# Fitting a nanobody to an Arthrobacter DUF1918 domain

The site on this DUF1918 domain-containing protein from Arthrobacter poses a problem of mixed chemistry. Its strands carry histidines and arginines among hydrophobic side chains, while an adjoining loop is acidic. A binder has to cover the nonpolar surface without leaving charges or hydrogen-bonding groups stranded.

Target sequence: MSRSPSHYRVRVRNLNDLRRGDQVEAMIRSVVHHRGKVLDLAPGLGAVWIRTDAGRRALIHTDEYRLWQVLPAEAG

Starting nanobody (VHH): QVQLQESGGGLVQPGGSLRLSCSASGSSISNYNMGWYRQALGKQRELVANILRSGKAGYIDSVKGRFTISRDNAKNMVYLQMNSLKPEDTAVYFCNAQGPGYDSSPDFGEYWGQGTQVTVSS

Predicted complex (target, then binder):
Amino acid sequence: MSRSPSHYRVRVRNLNDLRRGDQVEAMIRSVVHHRGKVLDLAPGLGAVWIRTDAGRRALIHTDEYRLWQVLPAEAG
Amino acid sequence: QVQLQESGGGLVQPGGSLRLSCSASGSSISNYNMGWYRQALGKQRELVANILRSGKAGYIDSVKGRFTISRDNAKNMVYLQMNSLKPEDTAVYFCNAQGPGYDSSPDFGEYWGQGTQVTVSS
């Protein structure tokens, strides 16, 4: 029971697949540096604006971070 | 922690040039991603250009080829060279610094200057 994940991550390979409100995590070497919801996209810059869980705005660049979308696990 | 002061704005004719400067104090900008935003009257603030701590620069499409962002970490300065200015570039320009590290780091944050007015008028 405690081993069943409630969420899983999917690598974001195309920023245009994201939508406002999507839950994302920005990582360096498997360490989450930023976690939050998509506010807006800057695809020409390879970046996305997020509202972090701490309530801050951050412009997340895919040149610096691997970006993952966090999705709910499928209900059994 | 980081205080930002913009300068270099002014009135210029279409086709003219301006160089904006952003002076940082309180902390070194060497580990900060730096950027320029602008806000035209009645519009939301928009990103114009950014330069990563690695030195890699990026631009919105409407300014590519006309604007150049650069940084001088030794002088704690960021610059925006604006060439071939157009009336649609008229706005208050803001310098921005996004802090290093993790979201929970005490050094993480977003910092803004007070803005400098650029007016491109025929």

Nothing was measured at the bench: all structures were predicted, and each effect was judged from a computed score for the interface. Residues are numbered sequentially along each chain, without an antibody numbering scheme, and every substitution is in the binder.

## 1. p.Gln98Phe

Gln98 in CDR3 had no assignable contacts, because the starting nanobody could not be placed reliably. With phenylalanine there, the design scored above the start and became the current lead. The ring lay against target Ala58 and Leu59, a nonpolar patch that probably suited it better than a polar amide.

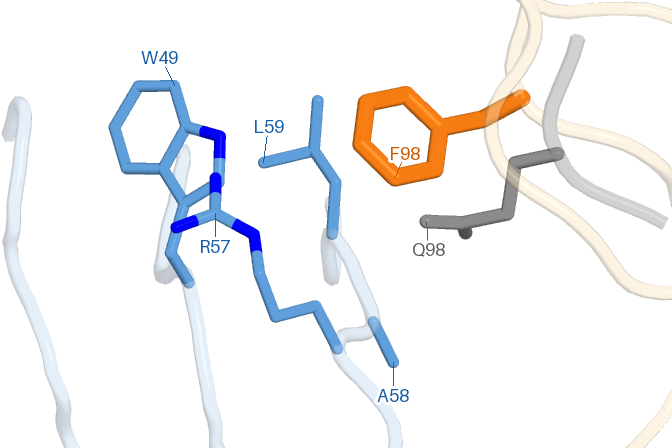
Substitution p.Gln98Phe near target Trp49, Ala58 and Leu59, with the old side chain gray, the new one orange and target residues blue. Here and below, any dashes link polar atoms that lie close in one sampled model; some don't hold up in repeat predictions, and the text doesn't count them.

## 2. p.Leu52Glu and p.Phe98Leu

Leu52 in CDR2 rested against target His61 and Asp63, while Phe98 covered target Ala58 and Leu59. Predicted affinity decreased sharply, and the pose became uncertain. A carboxylate beside Asp63 or a smaller side chain on the nonpolar patch could each explain this.

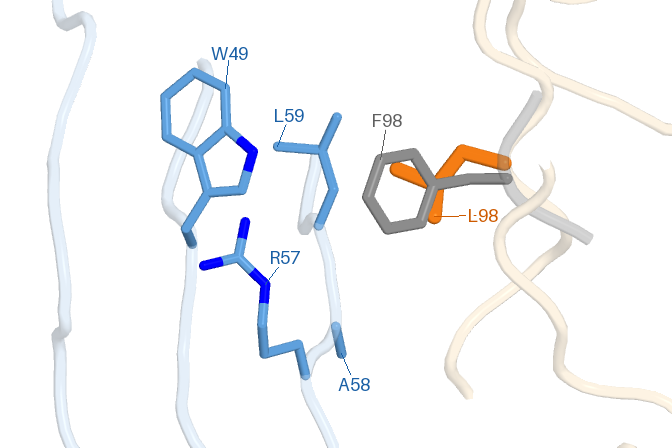
Substitution p.Phe98Leu near target Ala58 and Leu59.

## 3. p.Asp103Ser

Asp103 in CDR3 touched target Thr52 and hydrogen-bonded to it and to target Arg56. The serine design was predicted to bind better and became the current lead, retaining Phe98. Ser103 instead bonded to the backbone of target His33 and to His34, although binder Asn33 lost contact with target His61. The small, neutral side chain probably let the loop settle along the histidine-bearing strand.

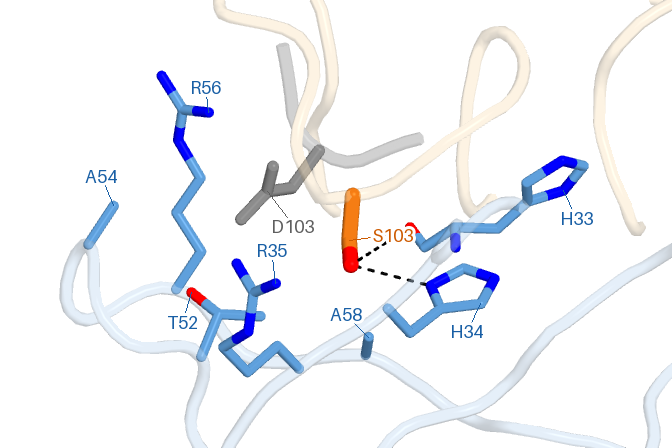
Substitution p.Asp103Ser near target His33, His34, Thr52 and Arg56.

## 4. p.Ser104Ile

Ser104 in CDR3 shared a main-chain hydrogen bond with target His33. Isoleucine scored far below the current lead and left no reliable pose. Its branched bulk may have obstructed the close approach of the two backbones.

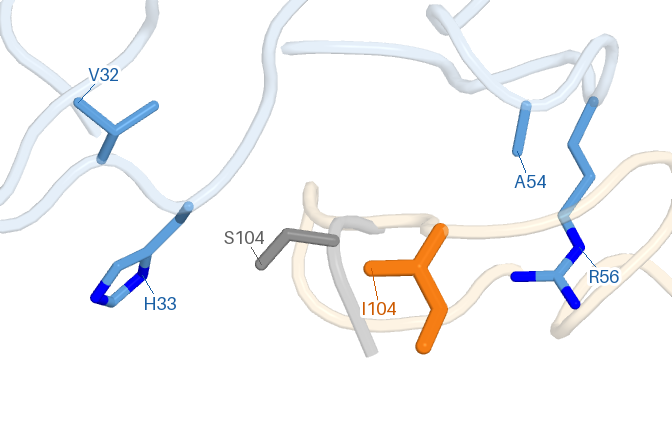
Substitution p.Ser104Ile near target Val32 and His33.

## 5. p.Glu110Ala

Glu110 in CDR3 lay against target Arg57 in a salt bridge. With alanine, predicted affinity fell steeply and the binder could not be placed. A methyl group offers neither the reach nor the charge to pair with arginine, which likely explained the loss.

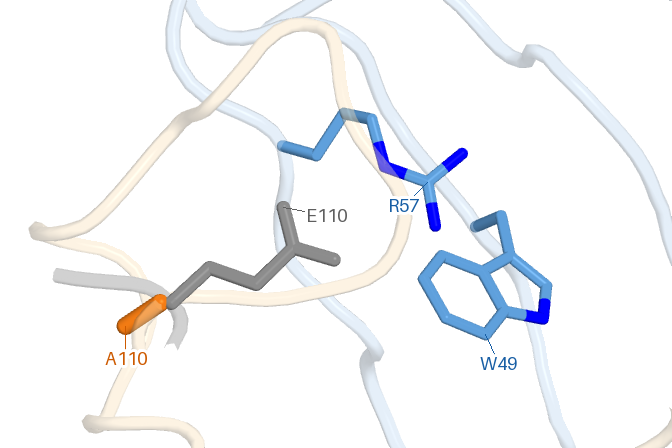
Substitution p.Glu110Ala near target Trp49 and Arg57.

## 6. p.Arg53Gln

Arg53 in CDR2 formed a salt bridge with target Glu64. The design was predicted to bind much worse, with no dependable pose. Glutamine can still donate hydrogen bonds, so the acidic loop apparently called for arginine's charge or length.

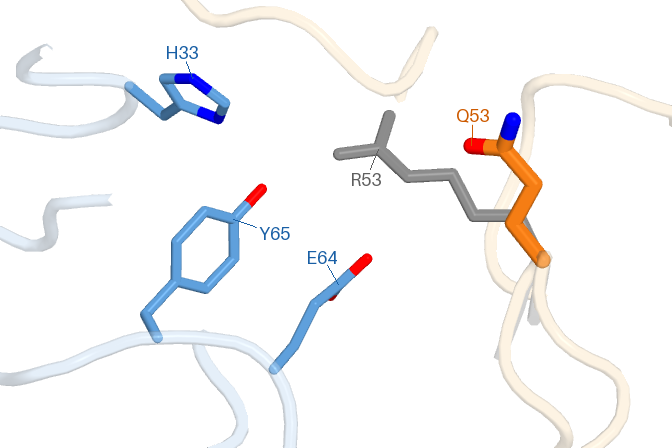
Substitution p.Arg53Gln near target Glu64 and Tyr65.

## 7. p.Phe98Tyr and p.Phe108Val

Both CDR3 rings touched target Ala58, with Phe98 also reaching target Leu59 and Phe108 reaching target His34. The pair scored far below the current lead, and the complex became uncertain. Burying a hydroxyl at 98 or removing a ring at 108 might have been costly, but the effects could not be separated.

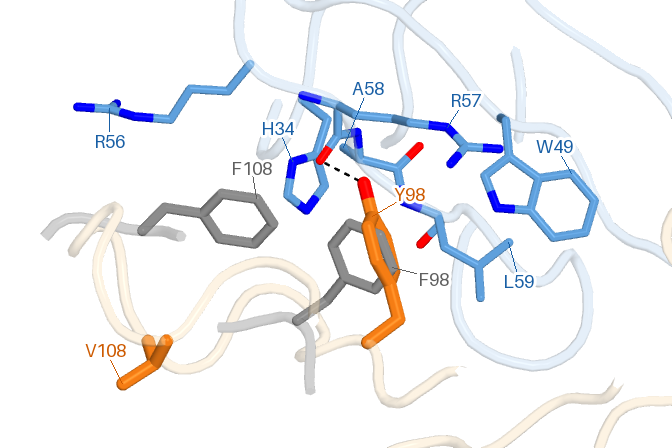
Substitutions p.Phe98Tyr and p.Phe108Val near target His34, Ala58 and Leu59.

## 8. p.Asn33Arg

Asn33 in CDR1 hydrogen-bonded to target Glu64. Arginine brought a large decrease in predicted affinity and no trustworthy pose. Although its charge complements glutamate, it may have been too long for this space, and binder Arg53 already paired with that acid.

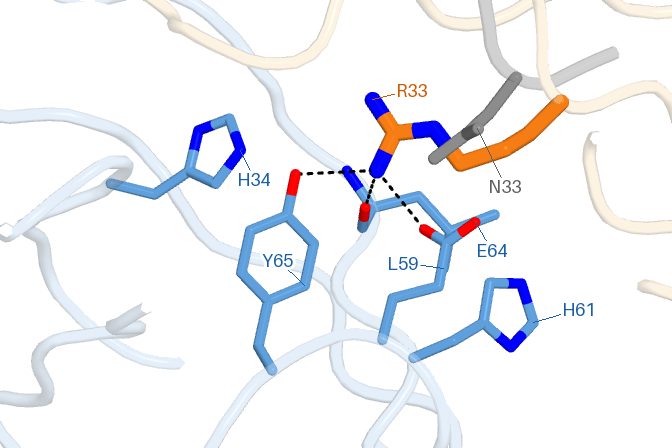
Substitution p.Asn33Arg near target Leu59, His61 and Glu64.

## 9. p.Glu110Gln

Glu110, the partner of target Arg57, became its neutral amide. This design was predicted to bind far worse and lacked a settled pose. Since glutamine nearly preserves the shape, this result and the alanine one pointed to the negative charge as the important feature.

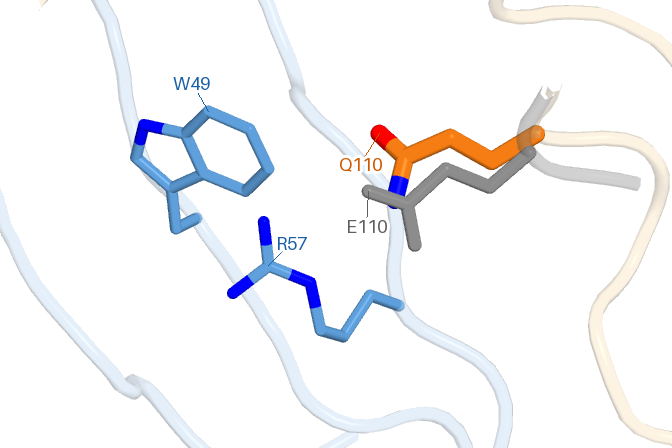
Substitution p.Glu110Gln near target Trp49 and Arg57.

## 10. p.Tyr59Phe and p.Tyr102Pro

Tyr59 in CDR2 only grazed target Leu45, and Tyr102 in CDR3 leaned on target His33. Predicted affinity increased greatly, and both substitutions joined Phe98 and Ser103 in the current lead.

Phe59 stayed peripheral, whereas Pro102 touched both target His33 and His34. Binder Ser104 gained packing and another hydrogen bond with His33, while binder Ser105 lost its bond to target Arg56. Proline may have stiffened the loop in a shape that matched the strand, though neither substitution was tested alone.

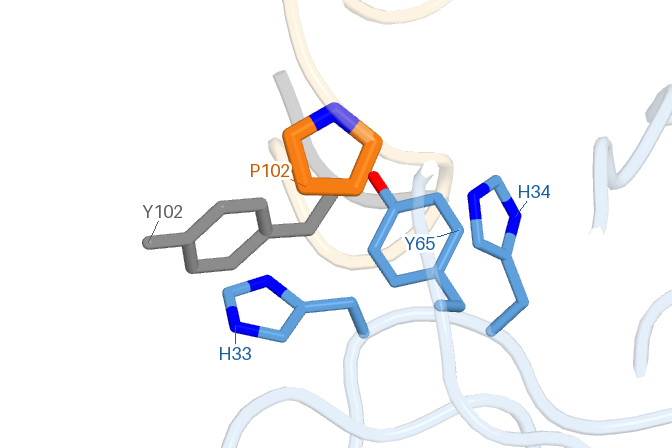
Substitutions p.Tyr59Phe and p.Tyr102Pro, with target His33, His34 and Tyr65 drawn.

## 11. p.Phe59Leu

Binder Phe59 made only a glancing contact with target Leu45. The leucine design scored about level with the current lead, which was retained. The contact remained marginal, suggesting that this position did not need a ring.

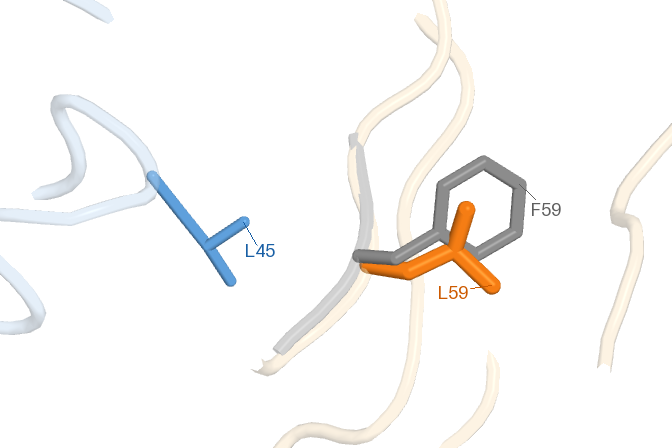
Substitution p.Phe59Leu near target Leu45.

## 12. p.Pro102Leu

Pro102 sat against target His33 and His34. With leucine, the design was predicted to bind much worse. Leu102 touched only His33, binder Ser103 lost a hydrogen bond to His34, and binder Ser104 lost its bonds to His33. Binder Phe108 gained contact with His34 without compensating. Proline's backbone constraint had probably been positioning the neighbouring serines.

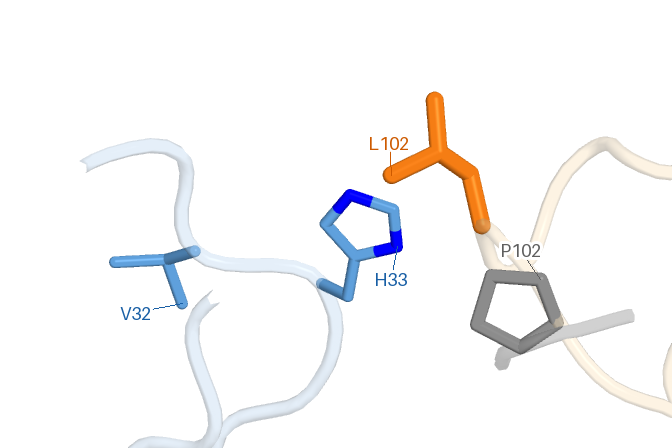
Substitution p.Pro102Leu near target Val32 and His33.

## 13. p.Phe108Met

Phe108 covered target Ala58 and hydrogen-bonded through its backbone to target Arg56. Methionine scored far below the current lead, leaving the pose unresolved. It is also hydrophobic, so the flat, rigid shape of the ring seemed to matter.

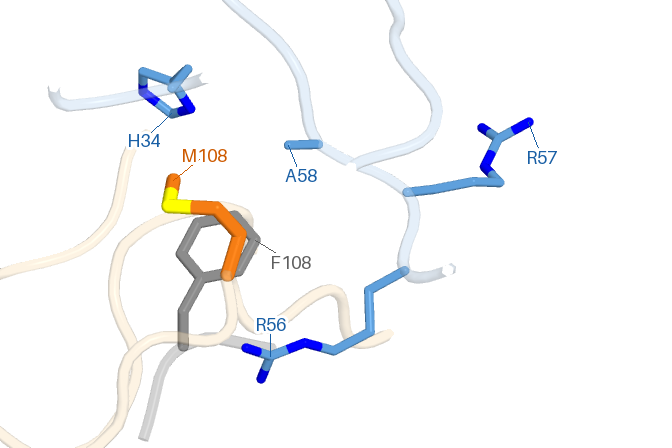
Substitution p.Phe108Met near target His34, Arg56 and Ala58.

## 14. p.Phe98Val

Phe98 spanned target Ala58 and Leu59. Shortening it to valine greatly decreased predicted affinity. Val98 reached only Ala58. Binder Phe108 gained contact with target His34, but binder Asn50, Pro102 and Ser104 lost interactions with target His61, His34 and His33, respectively. The larger ring had probably helped to seat the whole interface.

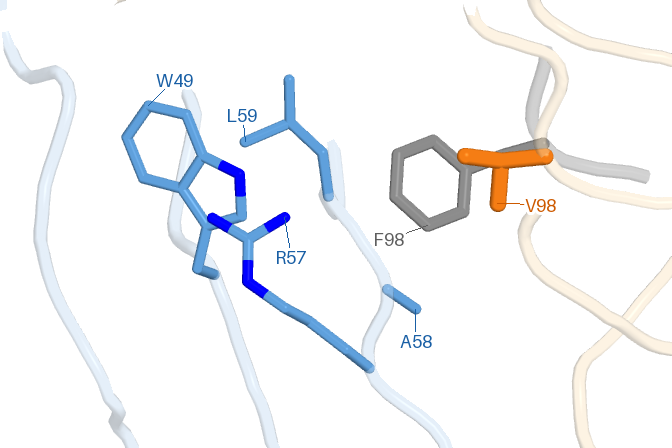
Substitution p.Phe98Val near target Ala58 and Leu59.

## 15. p.Lys56His and p.Glu110Val

Lys56 in CDR2 formed a salt bridge with target Asp63, as Glu110 did with target Arg57. Far worse binding was predicted, and no clear pose emerged. Valine is uncharged and histidine mostly so, putting both bridges at risk. Because neutralising Glu110 had been damaging by itself, the role of Lys56 remained open.

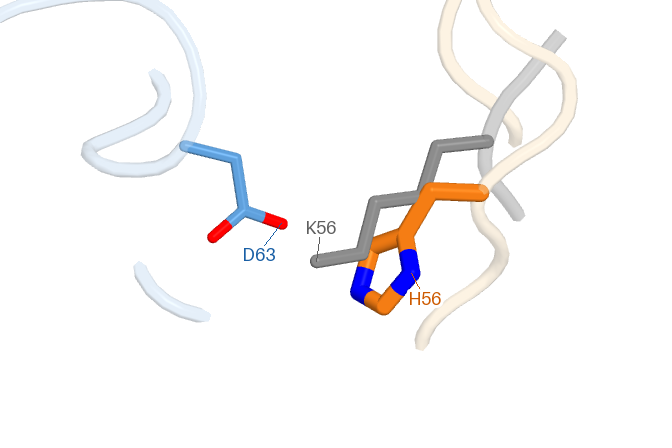
Substitution p.Lys56His near target Asp63.

## 16. p.Ser104Gly and p.Glu110Tyr

Ser104 touched and hydrogen-bonded to target His33, and Glu110 paired with target Arg57. The design scored far below the current lead and could not be positioned reliably. Losing the acid may have been sufficient, so any cost of glycine's flexibility or missing hydroxyl was unresolved.

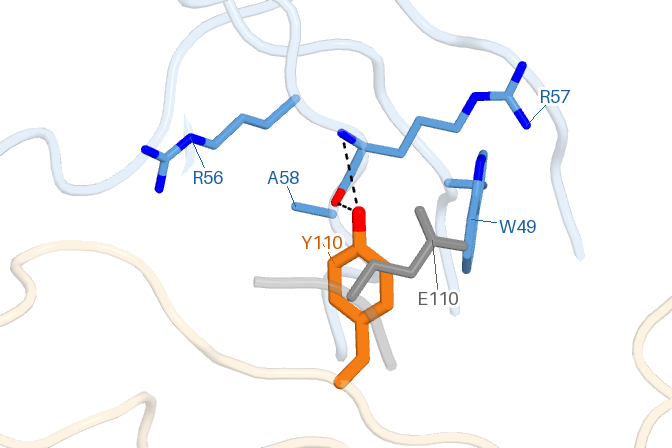
Substitution p.Glu110Tyr near target Trp49 and Arg57.

## 17. p.Asn33Val

Binder Asn33 still donated a hydrogen bond to target Glu64. Valine was predicted to bind worse, though the decrease was not drastic. It merely brushed target Leu59, His61 and Glu64. Binder Arg53, Ser105 and Phe108 gained interactions, but Pro102 lost target His34 and Ser104 lost its bonds to target His33. Taken with the arginine result, this suggested a need for a compact, polar side chain.

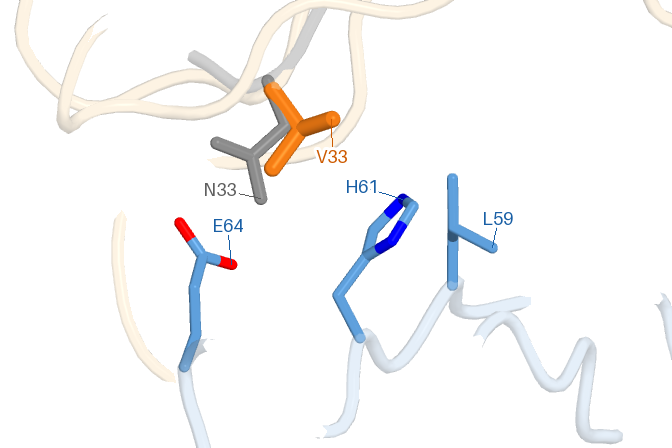
Substitution p.Asn33Val near target Leu59, His61 and Glu64.

## 18. p.Pro106Trp

Pro106 in CDR3 had only slight contact with target Arg56. Predicted affinity dropped sharply with tryptophan, and the pose became uncertain. So small a contact did not explain the loss; altered loop shape or crowding were possible causes.

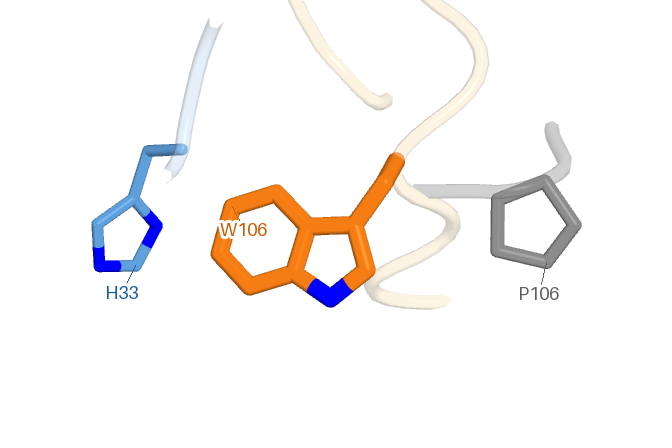
Substitution p.Pro106Trp, with target His33 drawn.

## 19. p.Ser103Asp and p.Pro106Gly

Ser103 hydrogen-bonded to target His33 and His34, while Pro106 lightly touched target Arg56. Together the substitutions scored far below the current lead and gave no reliable complex. Aspartate had been less favorable at 103 before, and glycine may have loosened the loop, but their shares were unknown.

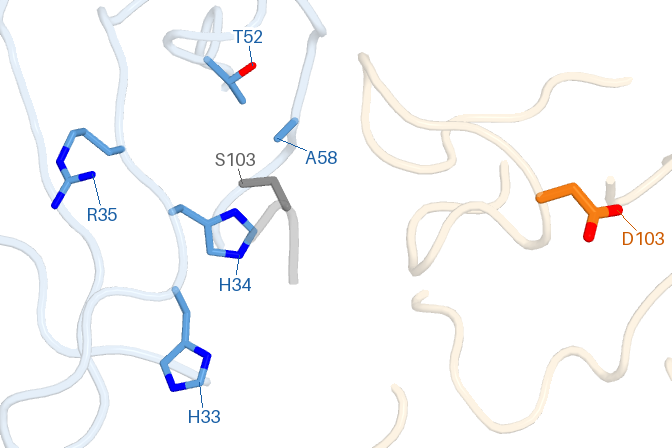
Substitution p.Ser103Asp near target His33, His34 and Thr52.

## The resulting nanobody

Design 10 was the best overall, carrying p.Tyr59Phe, p.Gln98Phe, p.Tyr102Pro and p.Asp103Ser. It scored far above the start, and its interface was predicted with confidence.

Final sequence: QVQLQESGGGLVQPGGSLRLSCSASGSSISNYNMGWYRQALGKQRELVANILRSGKAGFIDSVKGRFTISRDNAKNMVYLQMNSLKPEDTAVYFCNAFGPGPSSSPDFGEYWGQGTQVTVSS

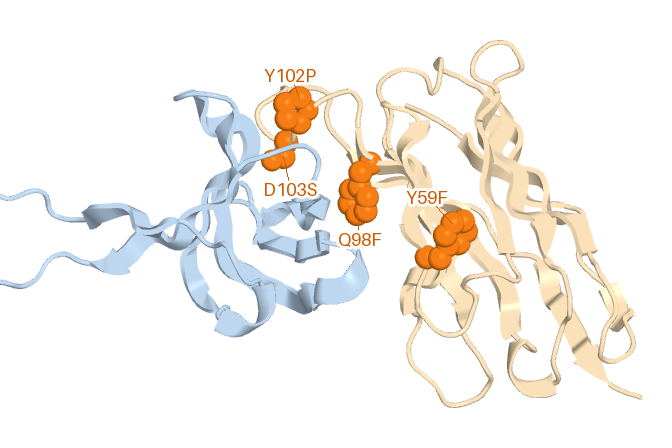
The final complex, with the target pale blue, the binder pale orange and side chains that differ from the start shown as orange spheres.

## What this target wants from a binder

The predictions favor phenylalanine at binder positions 98 and 108, covering the patch around target Ala58 and Leu59. They also favor a constrained CDR3 with small polar residues, in which Pro102, Ser103 and Ser104 follow target His33 and His34.

Around this core, they favor an acid at binder 110 for target Arg57, and arginine at 53 with a compact amide at 33 for target Glu64. Binder Lys56 paired with target Asp63, and Leu52 lay on target His61, but neither was varied alone. Other modelled contacts went untested: binder Asn50 with target His61, and framework Tyr37 and Leu47 with target Trp49. Binder position 59 accepted phenylalanine or leucine about equally.

The predictions argue against replacing the two central rings with aliphatic side chains, neutralising Arg53 or Glu110, putting an acid at 103, exchanging Pro102 for leucine, or adding bulk at 33, 104 or 106.